# Minibinder design against a Puccinia striiformis dynein stalk protein

The target is a dynein heavy chain coiled coil stalk domain-containing protein from the rust fungus Puccinia striiformis, possibly just one domain of it.

Target sequence: MSVTQSITKKKEADFKLNQILDGCQEAELKQKDLIQIQADLEHQRSFISKCSSVVIRDLADAEPAIKEAQAAVRNIEKRHLKELGTMGSPHEGVKLVMQSVCTILGRGTEDWKAMQGILRNNNFITSIMNFDTAKKVDHALCEKMNNNSLNLPSFNFDSIIQASNAGGPLCKWVIAQVKFSET

Starting binder, 65 residues: SEEERLAYQRRVLYHVAKYMMRELGVPLDPKFLSEHRERLEAAKTSEEIEAAFLETAQKIFAMAQ

The predicted pose of the binder on its target:
């Protein structure tokens, strides 16, 4: 075997070894990528699990909230309905509550006195008690209520009751209708 | 019934996506949520409903980046 042939065989062996080492490095990088992907998926699964627990609990509260809101509206004292029905210059939040109620009931909301007329109708409370959320609160109405009313920090029972004793229960009913209808 | 169970599953997973968006600071885009609801309603089995949700969840995580 000549010296030239021996050198050529050595170079061929070195080339093959480098190809194997490059393949090992590529396999190692792929393994590191897979480990990172698995860690990311586990964090996402944990996060989703936590969110699911909160949502399941909140949905379990939705039916009692409807019943509680209906009871609160049924129990509004006649004198408090009179106060609201004769209020000449309503607090901004109280006006928004009445606008929200009238919107859900499919009535006009352009004029405060017109809305007071709706409230004074003998069938007002009955309309609320008999309201069929599943049939009459669609996705579009839900979005409208969330964007115009429920997004405001002051749109809640505790804030509105301070301005109107009838307004508080009506606000609670609006919130319950929207929350129940969202699913 | 099976239909009631699937309806409940769709309702839960719609609200889970909405809650995830709030927790991750992703804006509650009405079009995105409507498309999610449509995919949930189109799914016929529990497995298809879960797959529809996971697709939405992946999009939410990407938007939160």
């Amino acid at each position: 075997m000549s010296v030239t042939q021996s050198i050529t065989k050595k170079k061929e062996a070195d080339f093959k070894l480098n190809q194997i080492l490059d393949g090992c490095q590529e396999a190692e990088l792929k393994q590191k990528d897979l480990i990172q992907i698995q860690a990311d998926l586990e964090h996402q699964r944990s996060f989703i699990s936590k969110c699911s627990s909160v949502v399941i609990r909140d949905l379990a509260d939705a039916e009692p909230a409807i019943k509680e809101a209906q009871a609160a509206v049924r129990n509004i004292e006649k004198r408090h309905l009179k106060e609201l029905g004769t209020m000449g210059s309503p607090h901004e939040g109280v006006k928004l509550v009445m606008q929200s109620v009238c919107t859900i009931l499919g009535r006009g909301t352009e004029d405060w006195k017109a809305m007071q007329g709706i409230l004074r109708n003998n069938n007002f409370i009955t309309s609320i008690m008999n309201f069929d959320t599943a049939k009459k609160v669609d996705h579009a109405l839900c979005e409208k209520m969330n964007n115009n009313s429920l997004n405001l920090p002051s749109f809640n029972f505790d804030s509105i009751i301070q301005a109107s004793n009838a307004g508080g229960p009506l606000c609670k009913w609006v919130i319950a209708q929207v929350k129940f209808s969202e699913t | 019934s099976e239909e009631e169970r699937l309806a409940y599953q769709r309702r839960v997973l719609y609200h889970v996506a909405k809650y995830m968006m709030r927790e991750l600071g992703v804006p509650l885009d009405p079009k995105f949520l409507s498309e999610h609801r449509e995919r949930l309603e189109a799914a016929k089995t529990s497995e298809e409903i879960e797959a529809a949700f996971l697709e939405t969840a992946q999009k939410i995580f990407a938007m939160a980046q």

The site centred on a largely hydrophobic helical stretch of the target, from Q44 to L59. Helix 1 of the starting binder lay along it, using V12, H15, V16, Y19, M20, E23 and L24, while F53 and F61 reached in from helix 3. All structures and binding outcomes here were computed, and none was measured in an assay.

Each step tested a mutation on the best design so far, called the baseline.

## Step 1: V16->T

V16->T, in helix 1, was expected to make no difference. Valine had rested against the target's S52 and V55, and the similarly shaped but more polar threonine met C51 and S52. Binder H15 lost touch with target L59 but gained a hydrogen bond to the T183 backbone. Valine stayed.

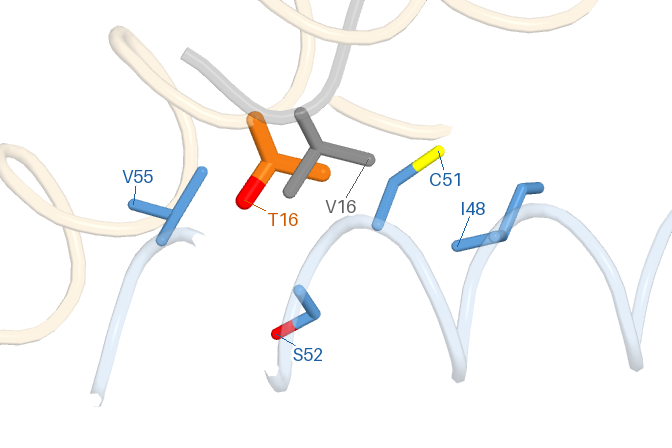
V16->T near target I48, C51, S52 and V55, with the old side chain gray, the new one orange and target residues blue. These views use one predicted model apiece and draw its polar contacts as dashes; the description keeps to bonds found in a majority of the models.

## Step 2: F53->Y

Predicted binding held level with F53->Y in helix 3. Both rings leaned on the target's I48, and the added hydroxyl found no partner there. The mutation was not kept.

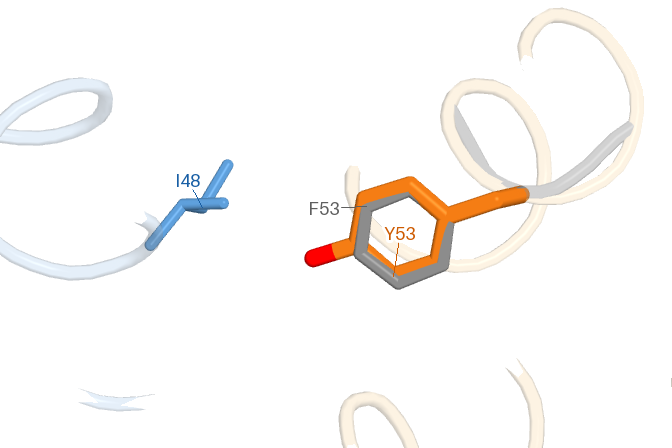
F53->Y beside target I48, with the old binder laid onto the new pose.

## Step 3: P30->D

P30->D, in helix 2, was expected to help and became the baseline. Proline had made no lasting target contact. Aspartate settled against the target's D138 and H139 and hydrogen-bonded to the backbone of H139 and A140, which apparently outweighed the like charge of D138.

The binder also engaged the target's C-terminus: H15 met F180 and bonded to the T183 backbone, while K18 bonded to the S181 backbone.

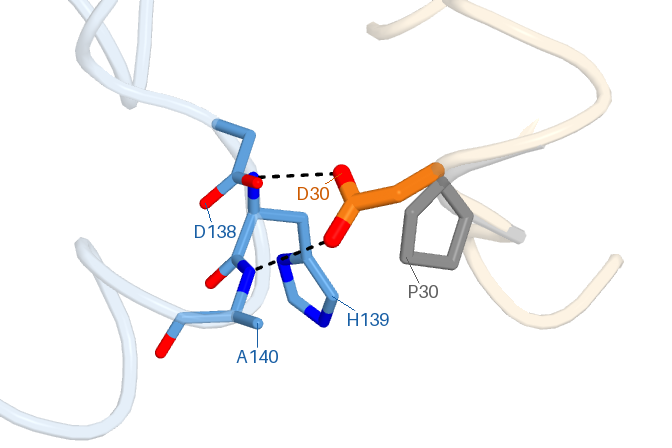
P30->D with target D138, H139 and A140, the old binder overlaid on the new pose.

## Step 4: D30->K

Reversing the charge with D30->K was expected to hurt, so aspartate remained. Lysine formed a salt bridge with the target's D138 but gave up the packing and backbone bonds of D30. Binder H15 also lost target F180, and K18 its bond to S181. A short hydrogen-bond acceptor seemed to suit this loop edge better than a long, oppositely charged side chain.

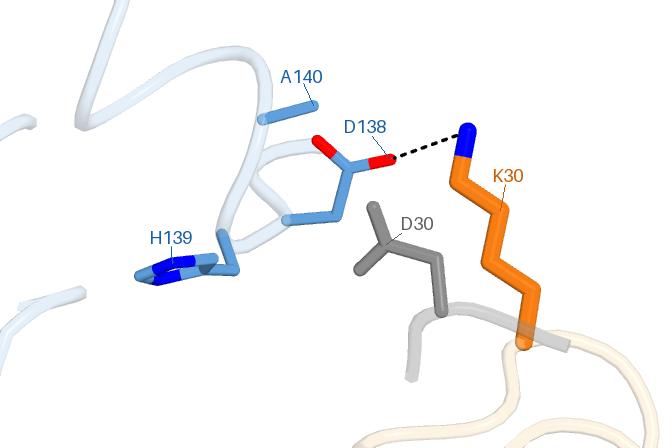
D30->K next to target D138, H139 and A140.

## Step 5: V16->T

On the baseline carrying D30, V16->T was again predicted to be neutral and was set aside. Contact moved from the target's V55 to C51 while S52 was retained, apparently an even trade.

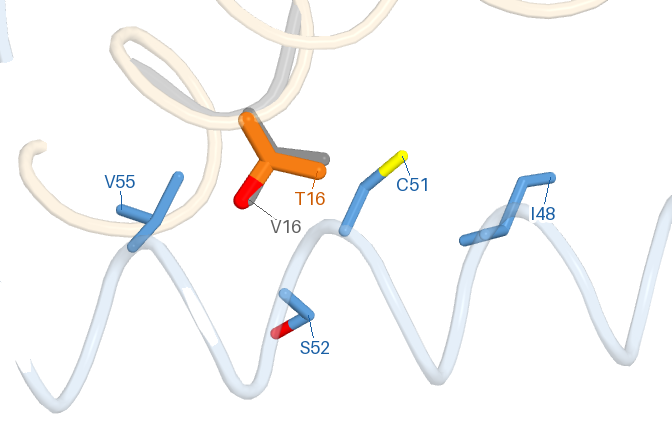
V16->T among target I48, C51, S52 and V55.

## Step 6: E41->T

E41->T, in helix 2, was expected to hurt and was dropped. Glutamate had only grazed the target's K135, and the shorter, uncharged threonine had no steady partner. So faint a contact explained little, though attraction between opposite charges may have mattered at a distance.

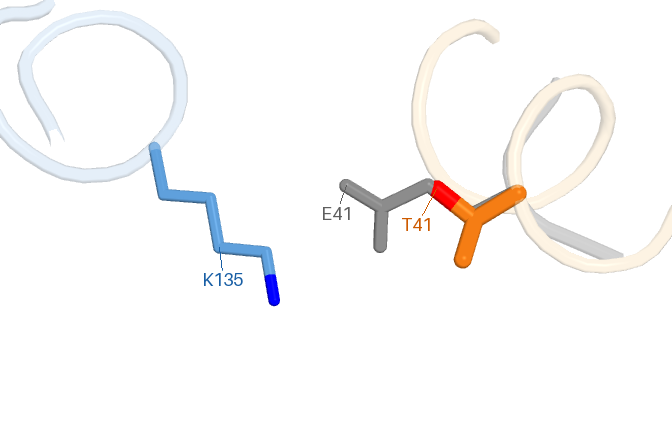
E41->T and target K135.

## Step 7: Y19->M

No change in binding was expected from Y19->M in helix 1. Methionine covered the target's C51, V54 and V55 as tyrosine had, suggesting that this patch did not need an aromatic ring. The baseline stood.

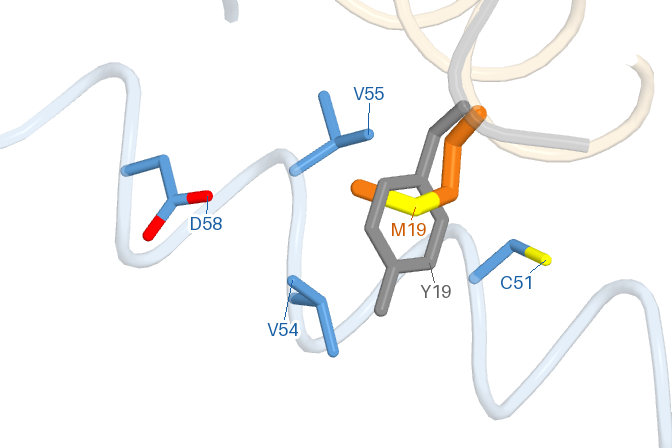
Y19->M with target C51, V54, V55 and D58.

## Step 8: V16->I

V16->I left the prediction about where it was. The larger isoleucine kept valine's contacts with the target's S52 and V55, while binder V12 slipped off I56. Extra bulk brought no evident benefit and was not adopted.

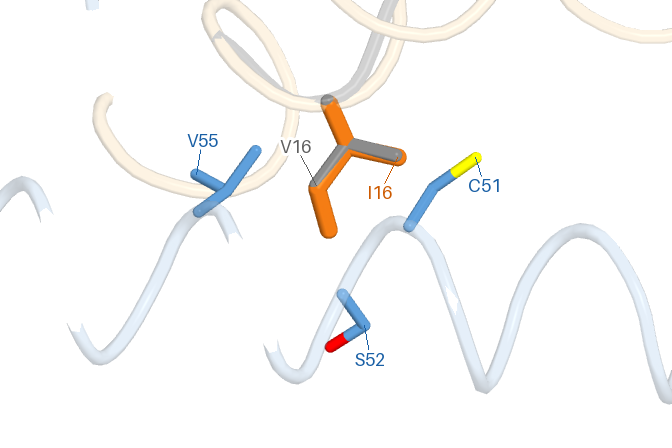
V16->I facing target C51, S52 and V55.

## Step 9: E41->Q

The mutation E41->Q was expected to hurt, and glutamate was retained. Glutamine lost the light touch on the target's K135, and binder R37 came away from that lysine too. Since glutamine is about the size of glutamate, this result and E41->T together pointed to the negative charge as the useful feature.

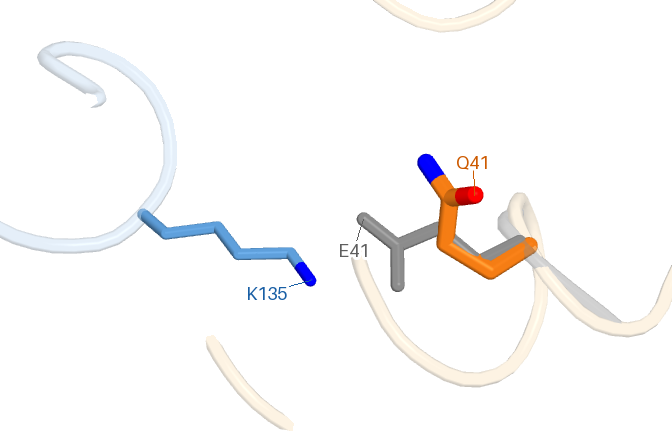
E41->Q near target K135.

## Step 10: F61->L

With F61->L in helix 3, expected binding was essentially unchanged. Phenylalanine had spanned the target's Q44, F47 and I48, whereas the smaller leucine reached only Q44. The contacts did not explain why that loss was tolerated. F61 stayed.

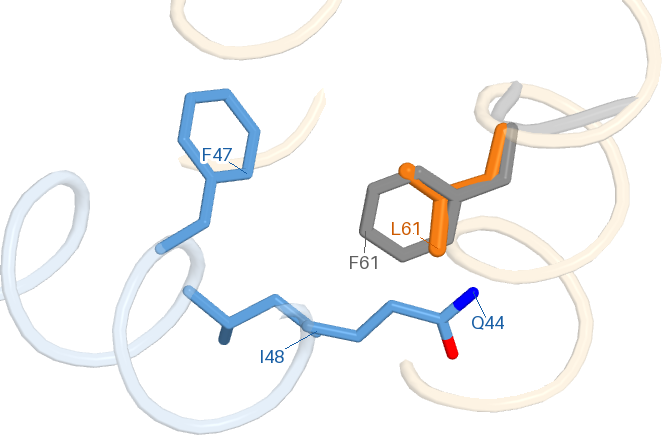
F61->L alongside target Q44, F47 and I48.

## Step 11: V12->T

V12->T, in helix 1, was expected neither to help nor to hurt and was left out. Valine had sat against the target's I56, while threonine merely brushed V55, I56 and L59. Close hydrophobic packing here seemed dispensable.

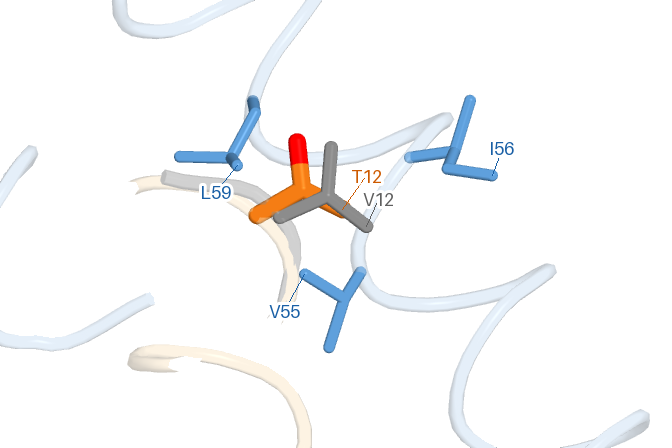
V12->T by target V55, I56 and L59.

## Step 12: E23->M

The prediction hardly moved for E23->M in helix 1, so the baseline held. Both side chains lay against the target's F47. Glutamate's methylene groups may already have supplied what that ring needed.

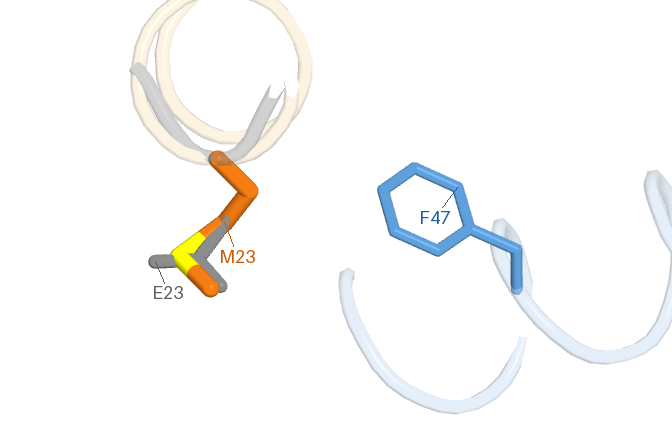
E23->M against target F47.

## Step 13: Y8->S

Trimming helix 1 with Y8->S had no expected effect and was not carried forward. Tyrosine had only skimmed the target's I56, so little was lost when serine fell short of it. Binder R11 picked up contact with target F180, without evident benefit.

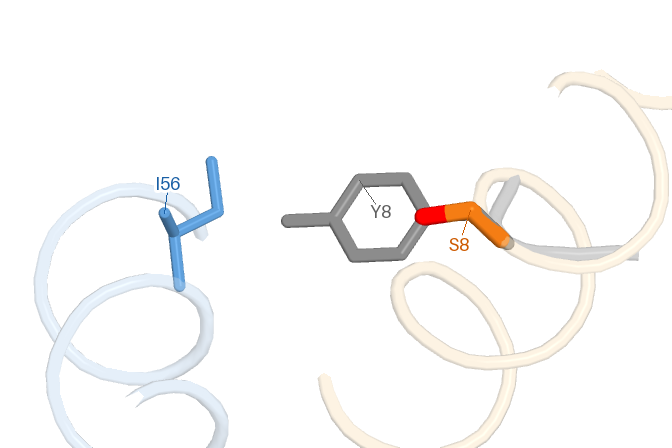
Y8->S and target I56.

## Step 14: R11->F

R11->F, in helix 1, was expected to hurt and was discarded. Arginine had formed a salt bridge with the target's E63. Phenylalanine instead lay against L59 and F180, while binder H15 lost its packing on F180 and T183. The new hydrophobic contact probably could not repay the broken charge pair and the disturbance to H15.

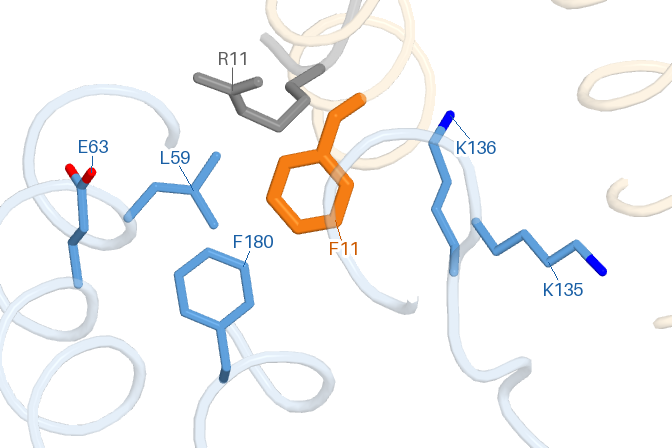
R11->F amid target L59, E63, K135, K136 and F180.

## Step 15: K18->L

The baseline also stayed in place after K18->L, a helix 1 mutation expected to hurt. Lysine had hydrogen-bonded to the target's S181 backbone, which a leucine side chain cannot do, and leucine found no steady contact. Binder H15 lost its packing on T183, and D30 lost both its contact with D138 and its bond to H139. K18 may therefore have helped position the binder more broadly.

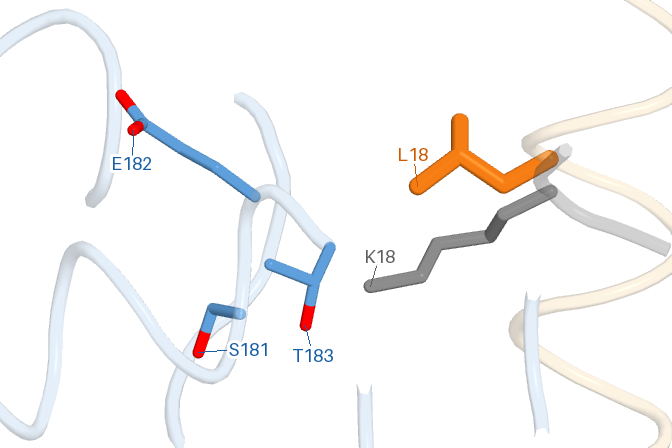
K18->L near target S181, E182 and T183.

## Step 16: Q58->I

Q58->I, in helix 3, came out even in predicted binding and was not taken up. Neither residue made lasting contact with the target, so the added hydrophobicity presumably had nothing to act on.

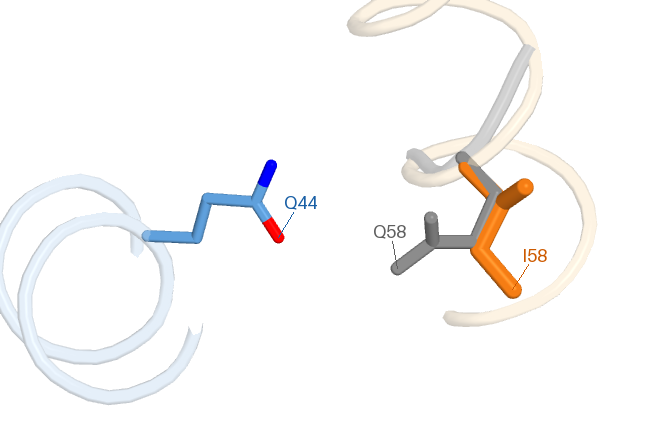
Q58->I with target Q44.

## Step 17: Y19->R

Y19->R was expected to help, and it joined D30 in the baseline. Arginine covered the same target residues, C51, V54 and V55, probably with the nonpolar part of its long side chain. Binder R22 gained a hydrogen bond to the target's T183 backbone.

Tyrosine, methionine and arginine all shared the same packing partners, so those contacts did not explain the gain. The R22 bond or the added positive charge may have contributed.

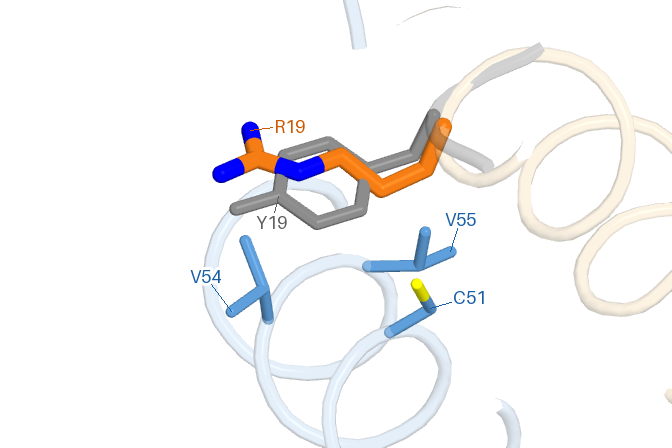
Y19->R over target C51, V54 and V55.

## Step 18: V16->T

With R19 in place, V16->T once more made no expected difference. Threonine touched the target's C51 and S52 where valine had touched S52 and V55. The position seemed indifferent to a hydroxyl, and valine was kept.

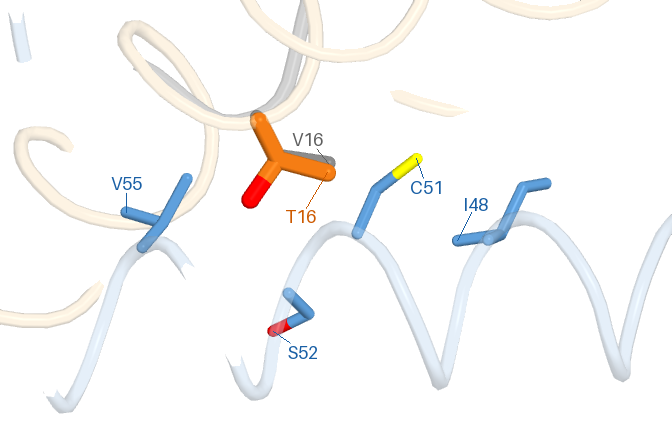
V16->T beside target I48, C51, S52 and V55.

## The design with P30->D and Y19->R

The best design carried P30->D and Y19->R. It was predicted to bind far better than the starting binder, with a confidently modelled interface.

Final sequence: SEEERLAYQRRVLYHVAKRMMRELGVPLDDKFLSEHRERLEAAKTSEEIEAAFLETAQKIFAMAQ

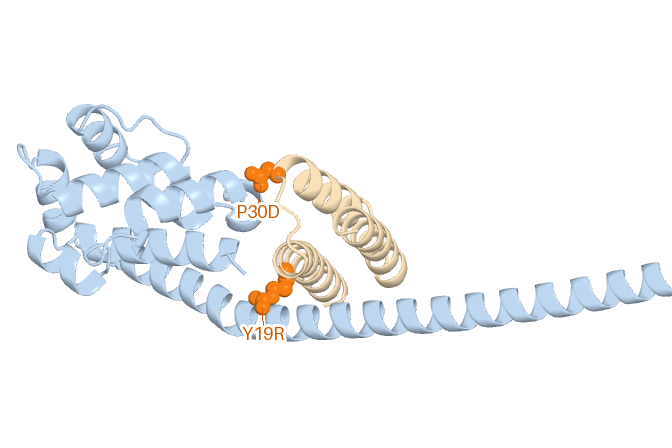
The whole final complex, with the target pale blue, the binder pale orange and side chains that differ from the start as orange spheres.

## What the target wants from a binder

The predictions favored a hydrophobic centre with polar anchors around it. In the centre, binder V12, H15, V16, R19, M20, E23, L24, F53 and F61 covered the target helix from Q44 to L59. Arginine was the best residue tried at position 19. Modest substitutions at 12, 16, 23, 53 and 61 were tolerated but brought no predicted gain, and positions 8 and 58 seemed to matter little.

Near the target's D138 loop, the predictions favored a short acceptor, aspartate, at binder position 30 to engage the H139 and A140 backbone. They also favored an acid at 41, which in the final model formed a salt bridge with target K135, and a base at 11 opposite target E63. Position 18 appeared to need a long hydrogen-bond donor for the S181 backbone. Binder H15 and R22 also bonded to the target's C-terminal backbone, R37 to that of A134, and L28 rested on H139, though none of these was mutated.

The changes to avoid, by these predictions, were hydrophobic replacements for R11 or K18, removal of the charge on E41, and a lysine at 30 that traded backbone hydrogen bonds for a salt bridge.